The target is a bacterial DUF1257 domain-containing protein, possibly a single domain of a longer chain. Its sequence is: MSHFTSIKTQIVEKEYLKQALSDLGHAYQEGNVQIRGYQGIQTPVAIKIPTKNSGYEIGFRQLDNAYEIVADWWGIRDIKQDQFLQQVSQLYAYHAAKAKLEEQGFSLASEETQEGDRLHLVLRRVV

The site is a mostly helical surface bordered by loops and strands. The binder is a 121-residue nanobody (VHH) that starts as: EVQLVESGGGVVQPGGSLRLSCAASGFTFSDYVMSWVRQAPGKGPEWVSSISNSGILPLYADSVKGRFTISRDNSKNTLYLQMNSLRPEDTALYYCARDKNGFNQLDFDVSSQGTLVTVSS

Structure prediction before any mutation:
Amino acid sequence: MSHFTSIKTQIVEKEYLKQALSDLGHAYQEGNVQIRGYQGIQTPVAIKIPTKNSGYEIGFRQLDNAYEIVADWWGIRDIKQDQFLQQVSQLYAYHAAKAKLEEQGFSLASEETQEGDRLHLVLRRVV
Amino acid sequence: EVQLVESGGGVVQPGGSLRLSCAASGFTFSDYVMSWVRQAPGKGPEWVSSISNSGILPLYADSVKGRFTISRDNSKNTLYLQMNSLRPEDTALYYCARDKNGFNQLDFDVSSQGTLVTVSS
Repeated sequence: MSHFTSIKTQIVEKEYLKQALSDLGHAYQEGNVQIRGYQGIQTPVAIKIPTKNSGYEIGFRQLDNAYEIVADWWGIRDIKQDQFLQQVSQLYAYHAAKAKLEEQGFSLASEETQEGDRLHLVLRRVV
Repeated sequence: EVQLVESGGGVVQPGGSLRLSCAASGFTFSDYVMSWVRQAPGKGPEWVSSISNSGILPLYADSVKGRFTISRDNSKNTLYLQMNSLRPEDTALYYCARDKNGFNQLDFDVSSQGTLVTVSS
């Protein structure tokens, strides 16, 4: 009688996932933790995010090298599933790309233009 | 001491533009989601826009999408709201607020006093 659903993502690196969650201002708990759902049913996750509905949390757990989002969305009313996925995915991609380009001697210019659901990145080579 | 001080309000004609600023002090500005909220005379507060800690991801109320642009400059501890194509229904007291619990939570623990925006011919 579990209402948990899972959504596959392309999120691989926990550090960039954590940076995305912090950028969104979400508190999170990592480690061997469990999220709760309908009737207090629990499932293990690697990262847990509280919601305003006490007893319902959002989790990330690893499956085949990528994270999936796990939650009982029926009980979560302050965060919409599709919006949350879009927000986390955008900021994850930003932080992952920025880190990889900085490893190659580039820096990300701070000017940004958002058109629809896409972010535009401007790069400069660091001498 | 945590402070938010806004500026830029005034009287404009319909179709006009205004830019609001909100200067933050007394906390690490870049650690918080920031928002603009408005309150029209005789009505309750209405959320207008929020922006993520890094400034990369904005979110808008449907009533202002395409007309308003939120931004922030973390090096200057300043939040902005560019308001274009203003309408009489945009008339309100506008204030900035710090979000306690993060994006989409709309749980503000600090706010500014507000600046009046009046849109009338």

Numbering runs sequentially along each chain and follows no antibody scheme. The target's helices contribute S22, D23, L24, Q83, Q87, Q90, L91 and Y94 to the site, and the surrounding residues include G25, H26, P50, K52, D78, I79, E112 and L119. The structures and all effects on binding are a prediction model's presumably sensible guesses, and none has been measured. Each design adds one mutation to the current lead, which is initially the starting nanobody.

## Design 1: I56→T

Binder I56, in CDR2, rests against target L91, Y94, E112 and L119. With I56→T, the design is a far poorer predicted binder than the starting nanobody, and the mutation is dropped. The complex cannot be modelled reliably, so there are no new contacts to read. Threonine keeps the branched shape of isoleucine but is smaller and more polar, and it probably covers this largely hydrophobic patch less well.

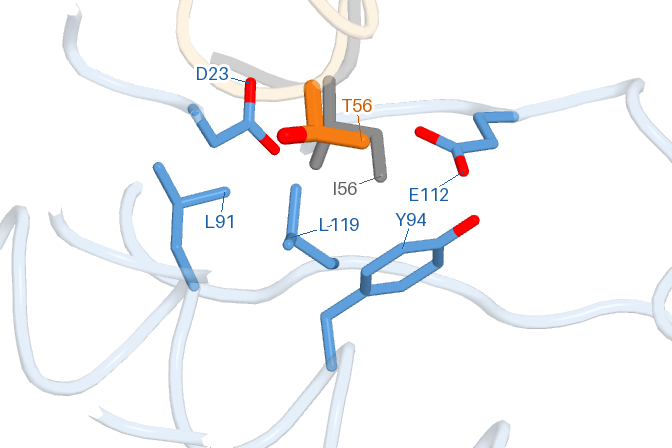
I56→T laid onto the earlier design's pose near target D23, L91, Y94, E112 and L119, with the old side chain gray, the new one orange and the target's residues blue. Dashes in these pictures mark polar contacts in a single prediction; the text follows the consensus of the predictions, so the two can differ.

## Design 2: S52→D

The mutation S52→D replaces a binder serine that sits against target D23 and hydrogen bonds to it. The modelled interface deteriorates sharply, and S52 stays. No dependable pose emerges. A likely explanation is that aspartate takes more room than serine and cannot donate the hydrogen bond, while also bringing a negative charge up to the target's carboxylate.

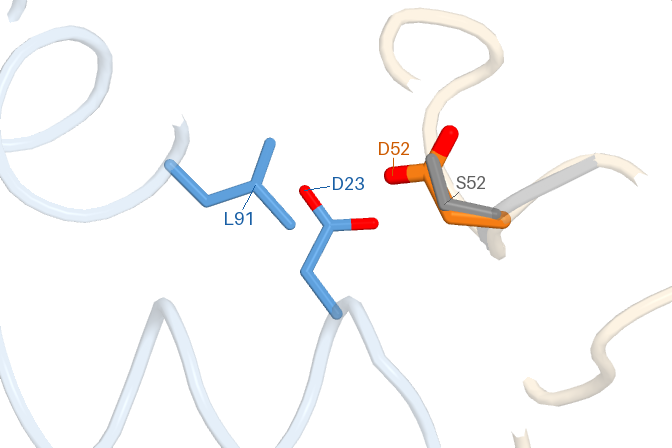
S52→D laid onto the earlier design's pose, with target D23 and L91.

## Design 3: G102→Q

Binder G102, in CDR3, only grazes target L24 and G25. After G102→Q, the nanobody is expected to be a much weaker binder, so the current lead keeps its glycine. The variant's placement on the target is uncertain. Light contact need not mean spare room: the loop may pass too close to the target to fit a side chain, or may need backbone angles that glycine adopts most easily.

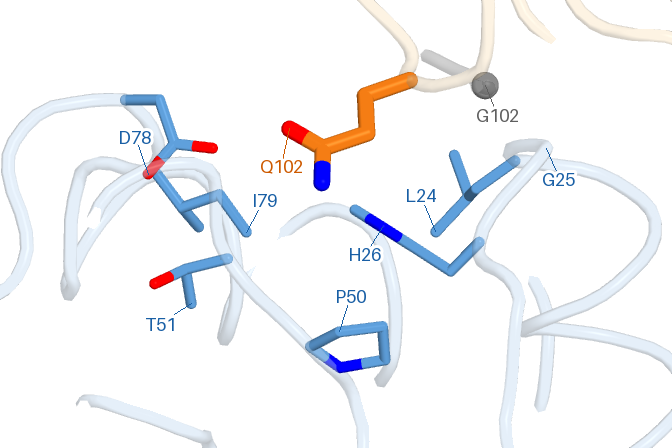
G102→Q among target L24, G25, H26, P50, T51, D78 and I79.

## Design 4: S52→M

With S52→M, a flexible nonpolar side chain takes the place of the binder hydroxyl that bonds to target D23. This design is a far poorer predicted binder and is set aside. It has no trustworthy bound arrangement. Since methionine is neutral, charge repulsion cannot be the whole problem at this position; the lost hydroxyl and added bulk are more plausible shared causes.

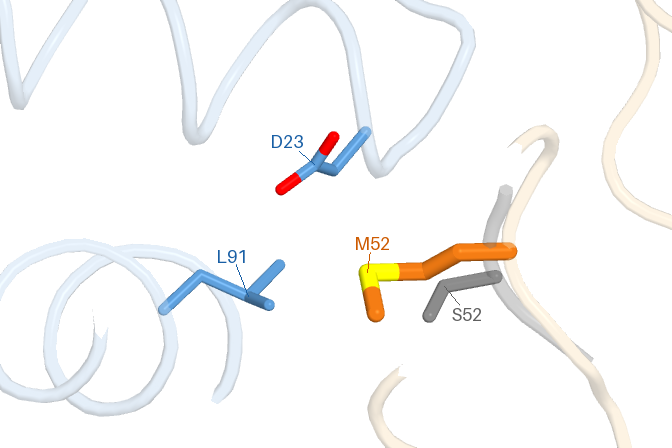
S52→M beside target D23 and L91.

## Design 5: N101→E

Binder N101 makes only glancing contact with target G25 and H26, and N101→E gives it a longer, negatively charged side chain. Predicted binding is essentially unchanged, and the current lead stays as it is. E101 brushes the same residues, while binder Q105 gains contact with target I79. The side chain at position 101 appears to contribute little directly.

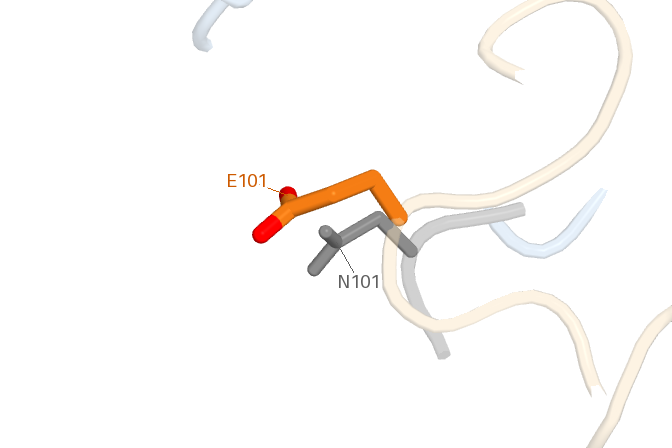
N101→E, with no target residue close enough to be drawn.

## Design 6: L59→F

The mutation L59→F puts an aromatic ring where the binder's leucine just reaches target Q87. The modelled interface deteriorates, and leucine is retained. The prediction does not settle on a reliable pose, so contacts cannot explain the loss. The larger, more rigid side chain may fit poorly at this edge of the site.

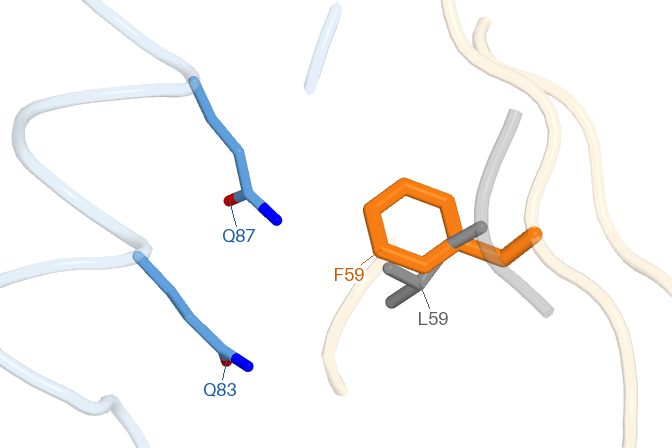
L59→F near target Q83 and Q87.

## Design 7: N104→P

Binder N104 hydrogen bonds to target Q87. The N104→P design is expected to be a far weaker binder and goes no further. It cannot be placed on the target with confidence. Proline has no side-chain amide to pair with glutamine, which probably accounts for part of the loss, and its ring may also distort CDR3.

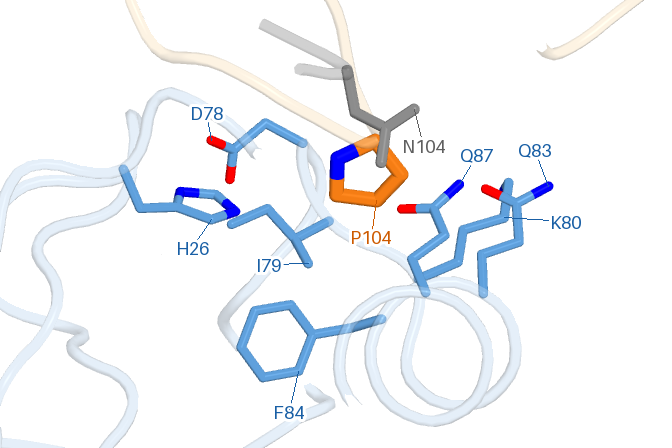
N104→P surrounded by target H26, D78, I79, K80, Q83, F84 and Q87.

## Design 8: S52→R

Here S52→R introduces a positive charge where the binder's serine bonds to the acidic target D23. The result is a much poorer predicted binder, and the current lead is unchanged. No credible complex is obtained. Arginine can pair well with aspartate, but a position already within a serine's reach of D23 probably leaves no room for so long a side chain.

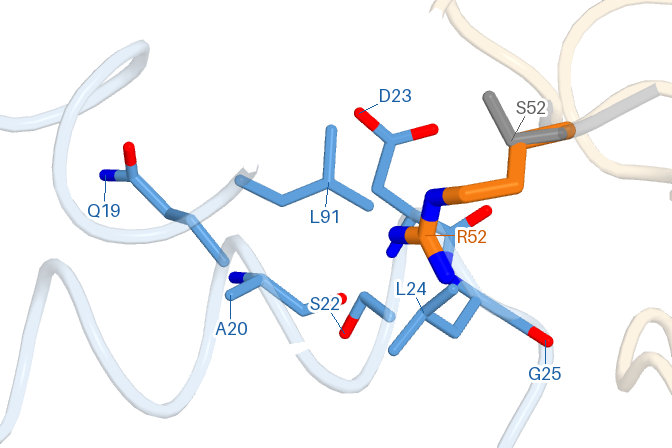
S52→R laid onto the earlier design's pose, with target Q19, A20, S22, D23, L24, G25 and L91.

## Design 9: I56→R

Binder I56 touches the acidic target E112 as well as L91, Y94 and L119, and I56→R makes it long and basic. The modelled interface deteriorates severely, so isoleucine stays. The pose is too uncertain to show any pairing with E112. Taken with the threonine variant, this suggests that hydrophobic fit matters more here than a possible charge partner.

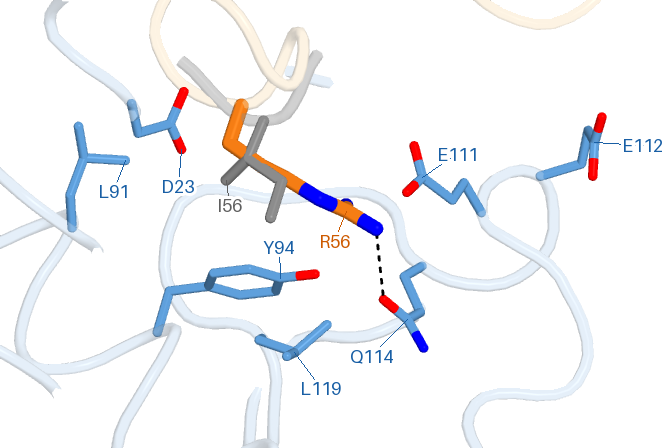
I56→R with target D23, L91, Y94, E111, E112, Q114 and L119.

## Design 10: N53→K

Binder N53 hydrogen bonds to the backbone of target S22 and lies against D23, which it also engages through its own backbone. With N53→K, the design is a far better predicted binder and becomes the current lead. K53 preserves that hydrogen bonding and adds packing against S22. Its longer aliphatic chain probably covers the target helix better, and its positive charge may suit the neighbourhood of D23, although no salt bridge is seen.

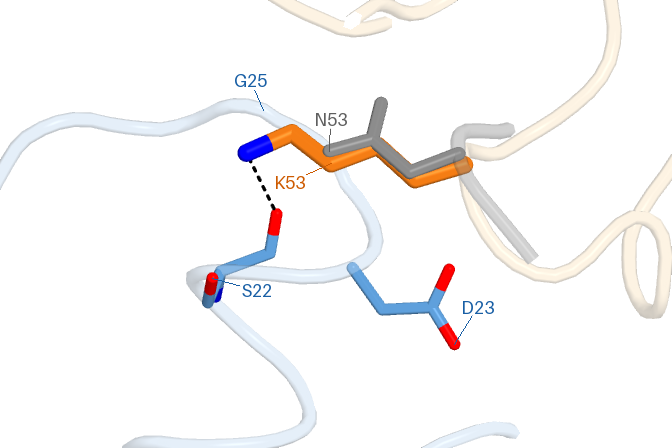
N53→K beside target S22, D23 and G25.

## Design 11: N101→G

In the current lead, which now carries K53, N101→G removes the side chain of a binder residue that skims target G25 and H26. The modelled interface improves, and G101 is carried forward with K53. Glycine retains only a faint contact with G25, so the contacts do not explain the gain. Extra backbone freedom may help the neighbouring CDR3 residues settle onto the target.

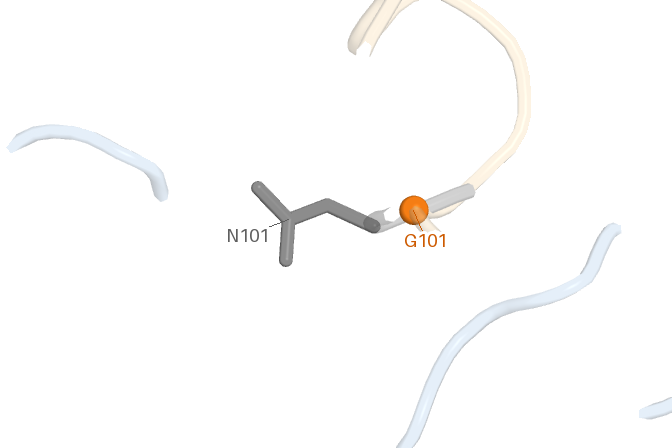
N101→G, with no target residue near enough to appear.

## Design 12: K53→R

Binder K53 lies along target S22 and D23 and hydrogen bonds to both. Exchanging one basic residue for another, K53→R, leaves predicted binding about the same, and the current lead keeps lysine. R53 holds the existing contacts, adds a hydrogen bond to the S22 side chain and reaches target G25, while binder Q105 meets target I79. The added contacts bring no clear benefit, suggesting that either long, basic residue supplies what this position needs.

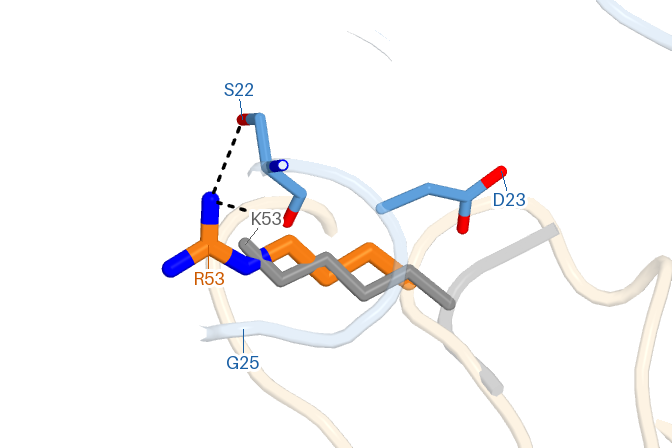
K53→R alongside target S22, D23 and G25.

## Design 13: N104→V

The mutation N104→V swaps the binder amide that bonds to target Q87 for a nonpolar group of similar size. This nanobody is expected to be a much weaker binder, and N104 remains. V104 loses the bond to Q87 and makes only marginal contact with target D78. Both valine and proline lack a hydrogen-bonding side chain, which points to the amide as the useful feature on this polar part of the site.

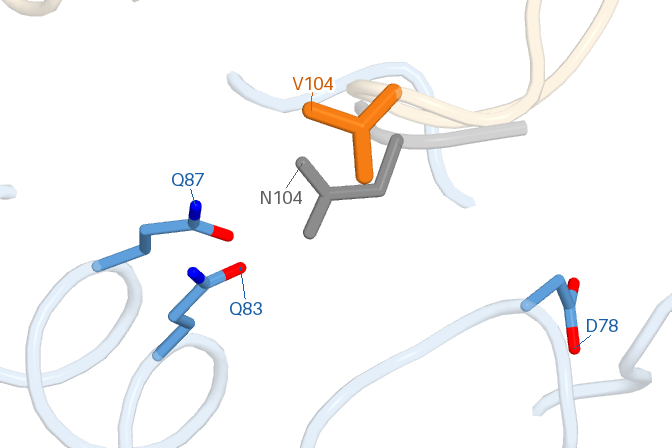
N104→V near target D78, Q83 and Q87.

## Design 14: S54→L

Binder S54 hydrogen bonds to target D23 through both its backbone and its hydroxyl. S54→L gives a poorer predicted binder and is not kept. Leucine still touches D23, but the hydrogen bonds disappear and the pose shifts. Binder K53, Q105 and D107 gain contact with target G25, I79 and K52, respectively. That extra packing apparently cannot make up for taking hydrogen-bond donors away from a carboxylate in the interface.

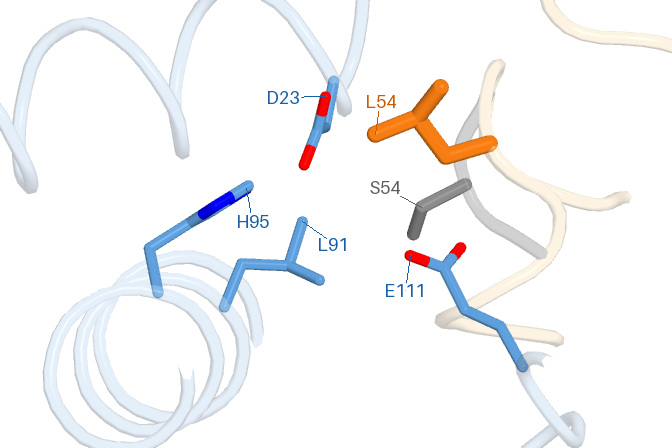
S54→L with target D23, L91, H95 and E111.

## Design 15: L106→W

Binder L106 has only a slight contact with target K52, and L106→W installs a large aromatic side chain. The design is expected to be a stronger binder and takes over as the current lead, carrying K53, G101 and W106. The backbone of W106 hydrogen bonds to target K52. Binder Q105 now bonds to the backbone of target P50 and rests against I79, and binder S71 meets target E112. Because the new contacts involve the backbone and other residues, the ring may act indirectly, by adjusting how CDR3 sits.

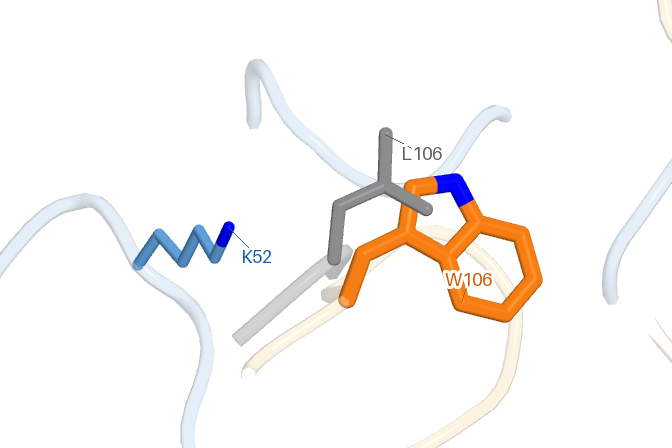
L106→W next to target K52.

## Design 16: S52→K

The mutation S52→K places a lysine beside the binder's K53, replacing the serine that touches and bonds to target D23. The modelled interface deteriorates greatly, and the mutation is discarded. No bound pose is well supported. Acidic, nonpolar and basic replacements have all fared badly here, and all are larger than serine, consistent with a tight space suited to a small hydrogen-bond donor.

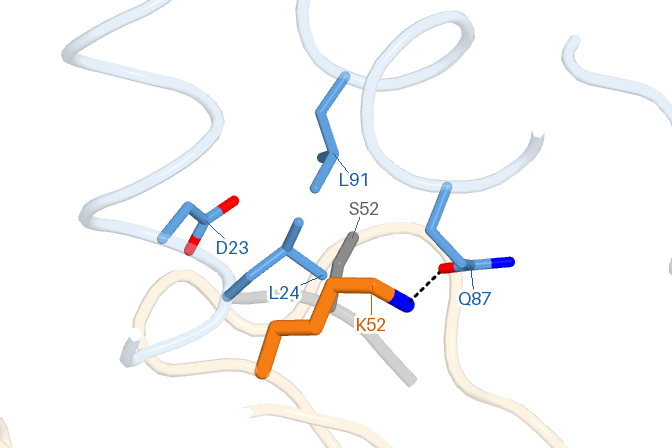
Binder S52→K with target D23, L24, Q87 and L91.

## Design 17: L57→S

Binder L57 leans on target Q87 and L91. Making it small and polar with L57→S yields a poorer predicted binder, so the current lead stands. S57 hydrogen bonds to target Q87 and Q90 and still touches L91. Binder I56 gains packing and a backbone hydrogen bond with Q90, and binder L59 reaches target Q83. In CDR3, however, N104 loses its bond to target Q87, Q105 its contact with target I79, and W106 its bond to target K52. The new contacts around CDR2 seem not to repay these losses and the smaller hydrophobic surface.

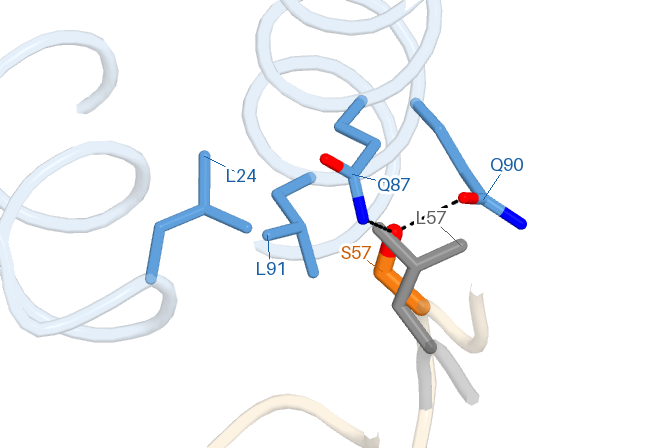
L57→S among target L24, Q87, Q90 and L91.

## Design 18: F103→L

Binder F103 sits against target L24 and Q87 and shares a backbone-to-backbone hydrogen bond with L24. After F103→L, the nanobody is expected to be a weaker binder, and phenylalanine is retained. L103 keeps the interactions with L24 but no longer reaches Q87. Binder I56 gains contact with target L121, whereas binder S71 parts from target E112 and binder Q105 from target P50 and I79. The ring probably spans L24 and Q87 in a way that also steadies the rest of the loop.

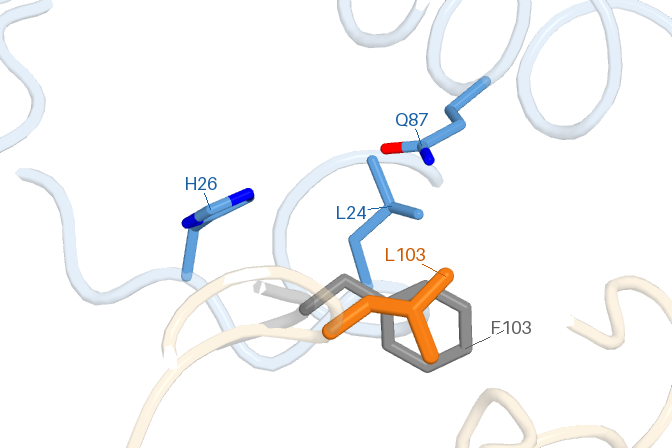
F103→L near target L24, H26 and Q87.

## The final design

The best design overall is design 15, which combines N53→K, N101→G and L106→W: EVQLVESGGGVVQPGGSLRLSCAASGFTFSDYVMSWVRQAPGKGPEWVSSISKSGILPLYADSVKGRFTISRDNSKNTLYLQMNSLRPEDTALYYCARDKGGFNQWDFDVSSQGTLVTVSS

It is a far better predicted binder than the starting nanobody, and its interface is modelled with confidence. In this final model, CDR2 surrounds target D23 and covers the patch around L91. CDR3 runs along the target backbone, with binder G102 bonding to G25 and binder F103 to L24. Binder N104 bonds to target Q83 and Q87, while binder Q105 touches target H26 and I79 and bonds to P50, K52 and D78. The framework also takes part: binder R19 forms a salt bridge with target E112, binder S71 and Y80 contact the same residue, and binder T69 bonds to the backbone of target G116.

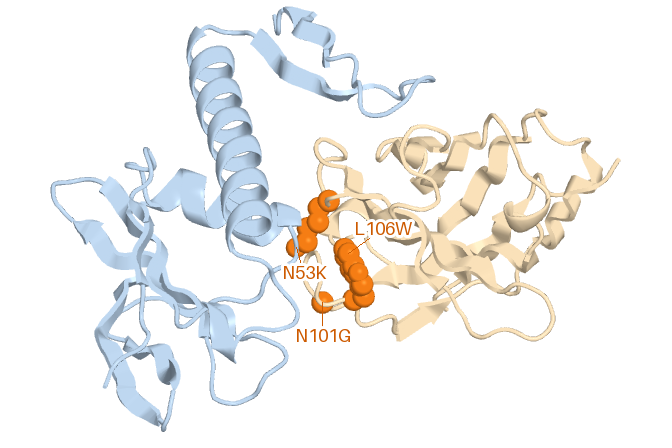
The whole final complex, with the target pale blue, the binder pale orange and the side chains that differ from the start shown as orange spheres.

## What this target wants

Around target D23, the predictions favor small hydrogen-bond donors, the serines at binder positions 52 and 54, with a long basic residue, lysine or arginine, between them at 53. They favor hydrophobic binder residues I56 and L57 over target L91 and its neighbours. In CDR3 they favor glycine at 101 and 102, an aromatic ring at 103 across target L24 and Q87, an amide at 104 to bond with Q87, and tryptophan at 106 near target K52.

The mutations predicted to weaken binding add bulk at binder positions 52, 54, 59 or 102, put polar or charged residues at 56 or 57, or remove the ring at 103 or the amide at 104. Complementary charge appears useful only where the side chain fits, as lysine at 52 and 53 illustrates. The predictions favor keeping CDR2 and CDR3 seated together over gaining contacts in one loop at the expense of the other.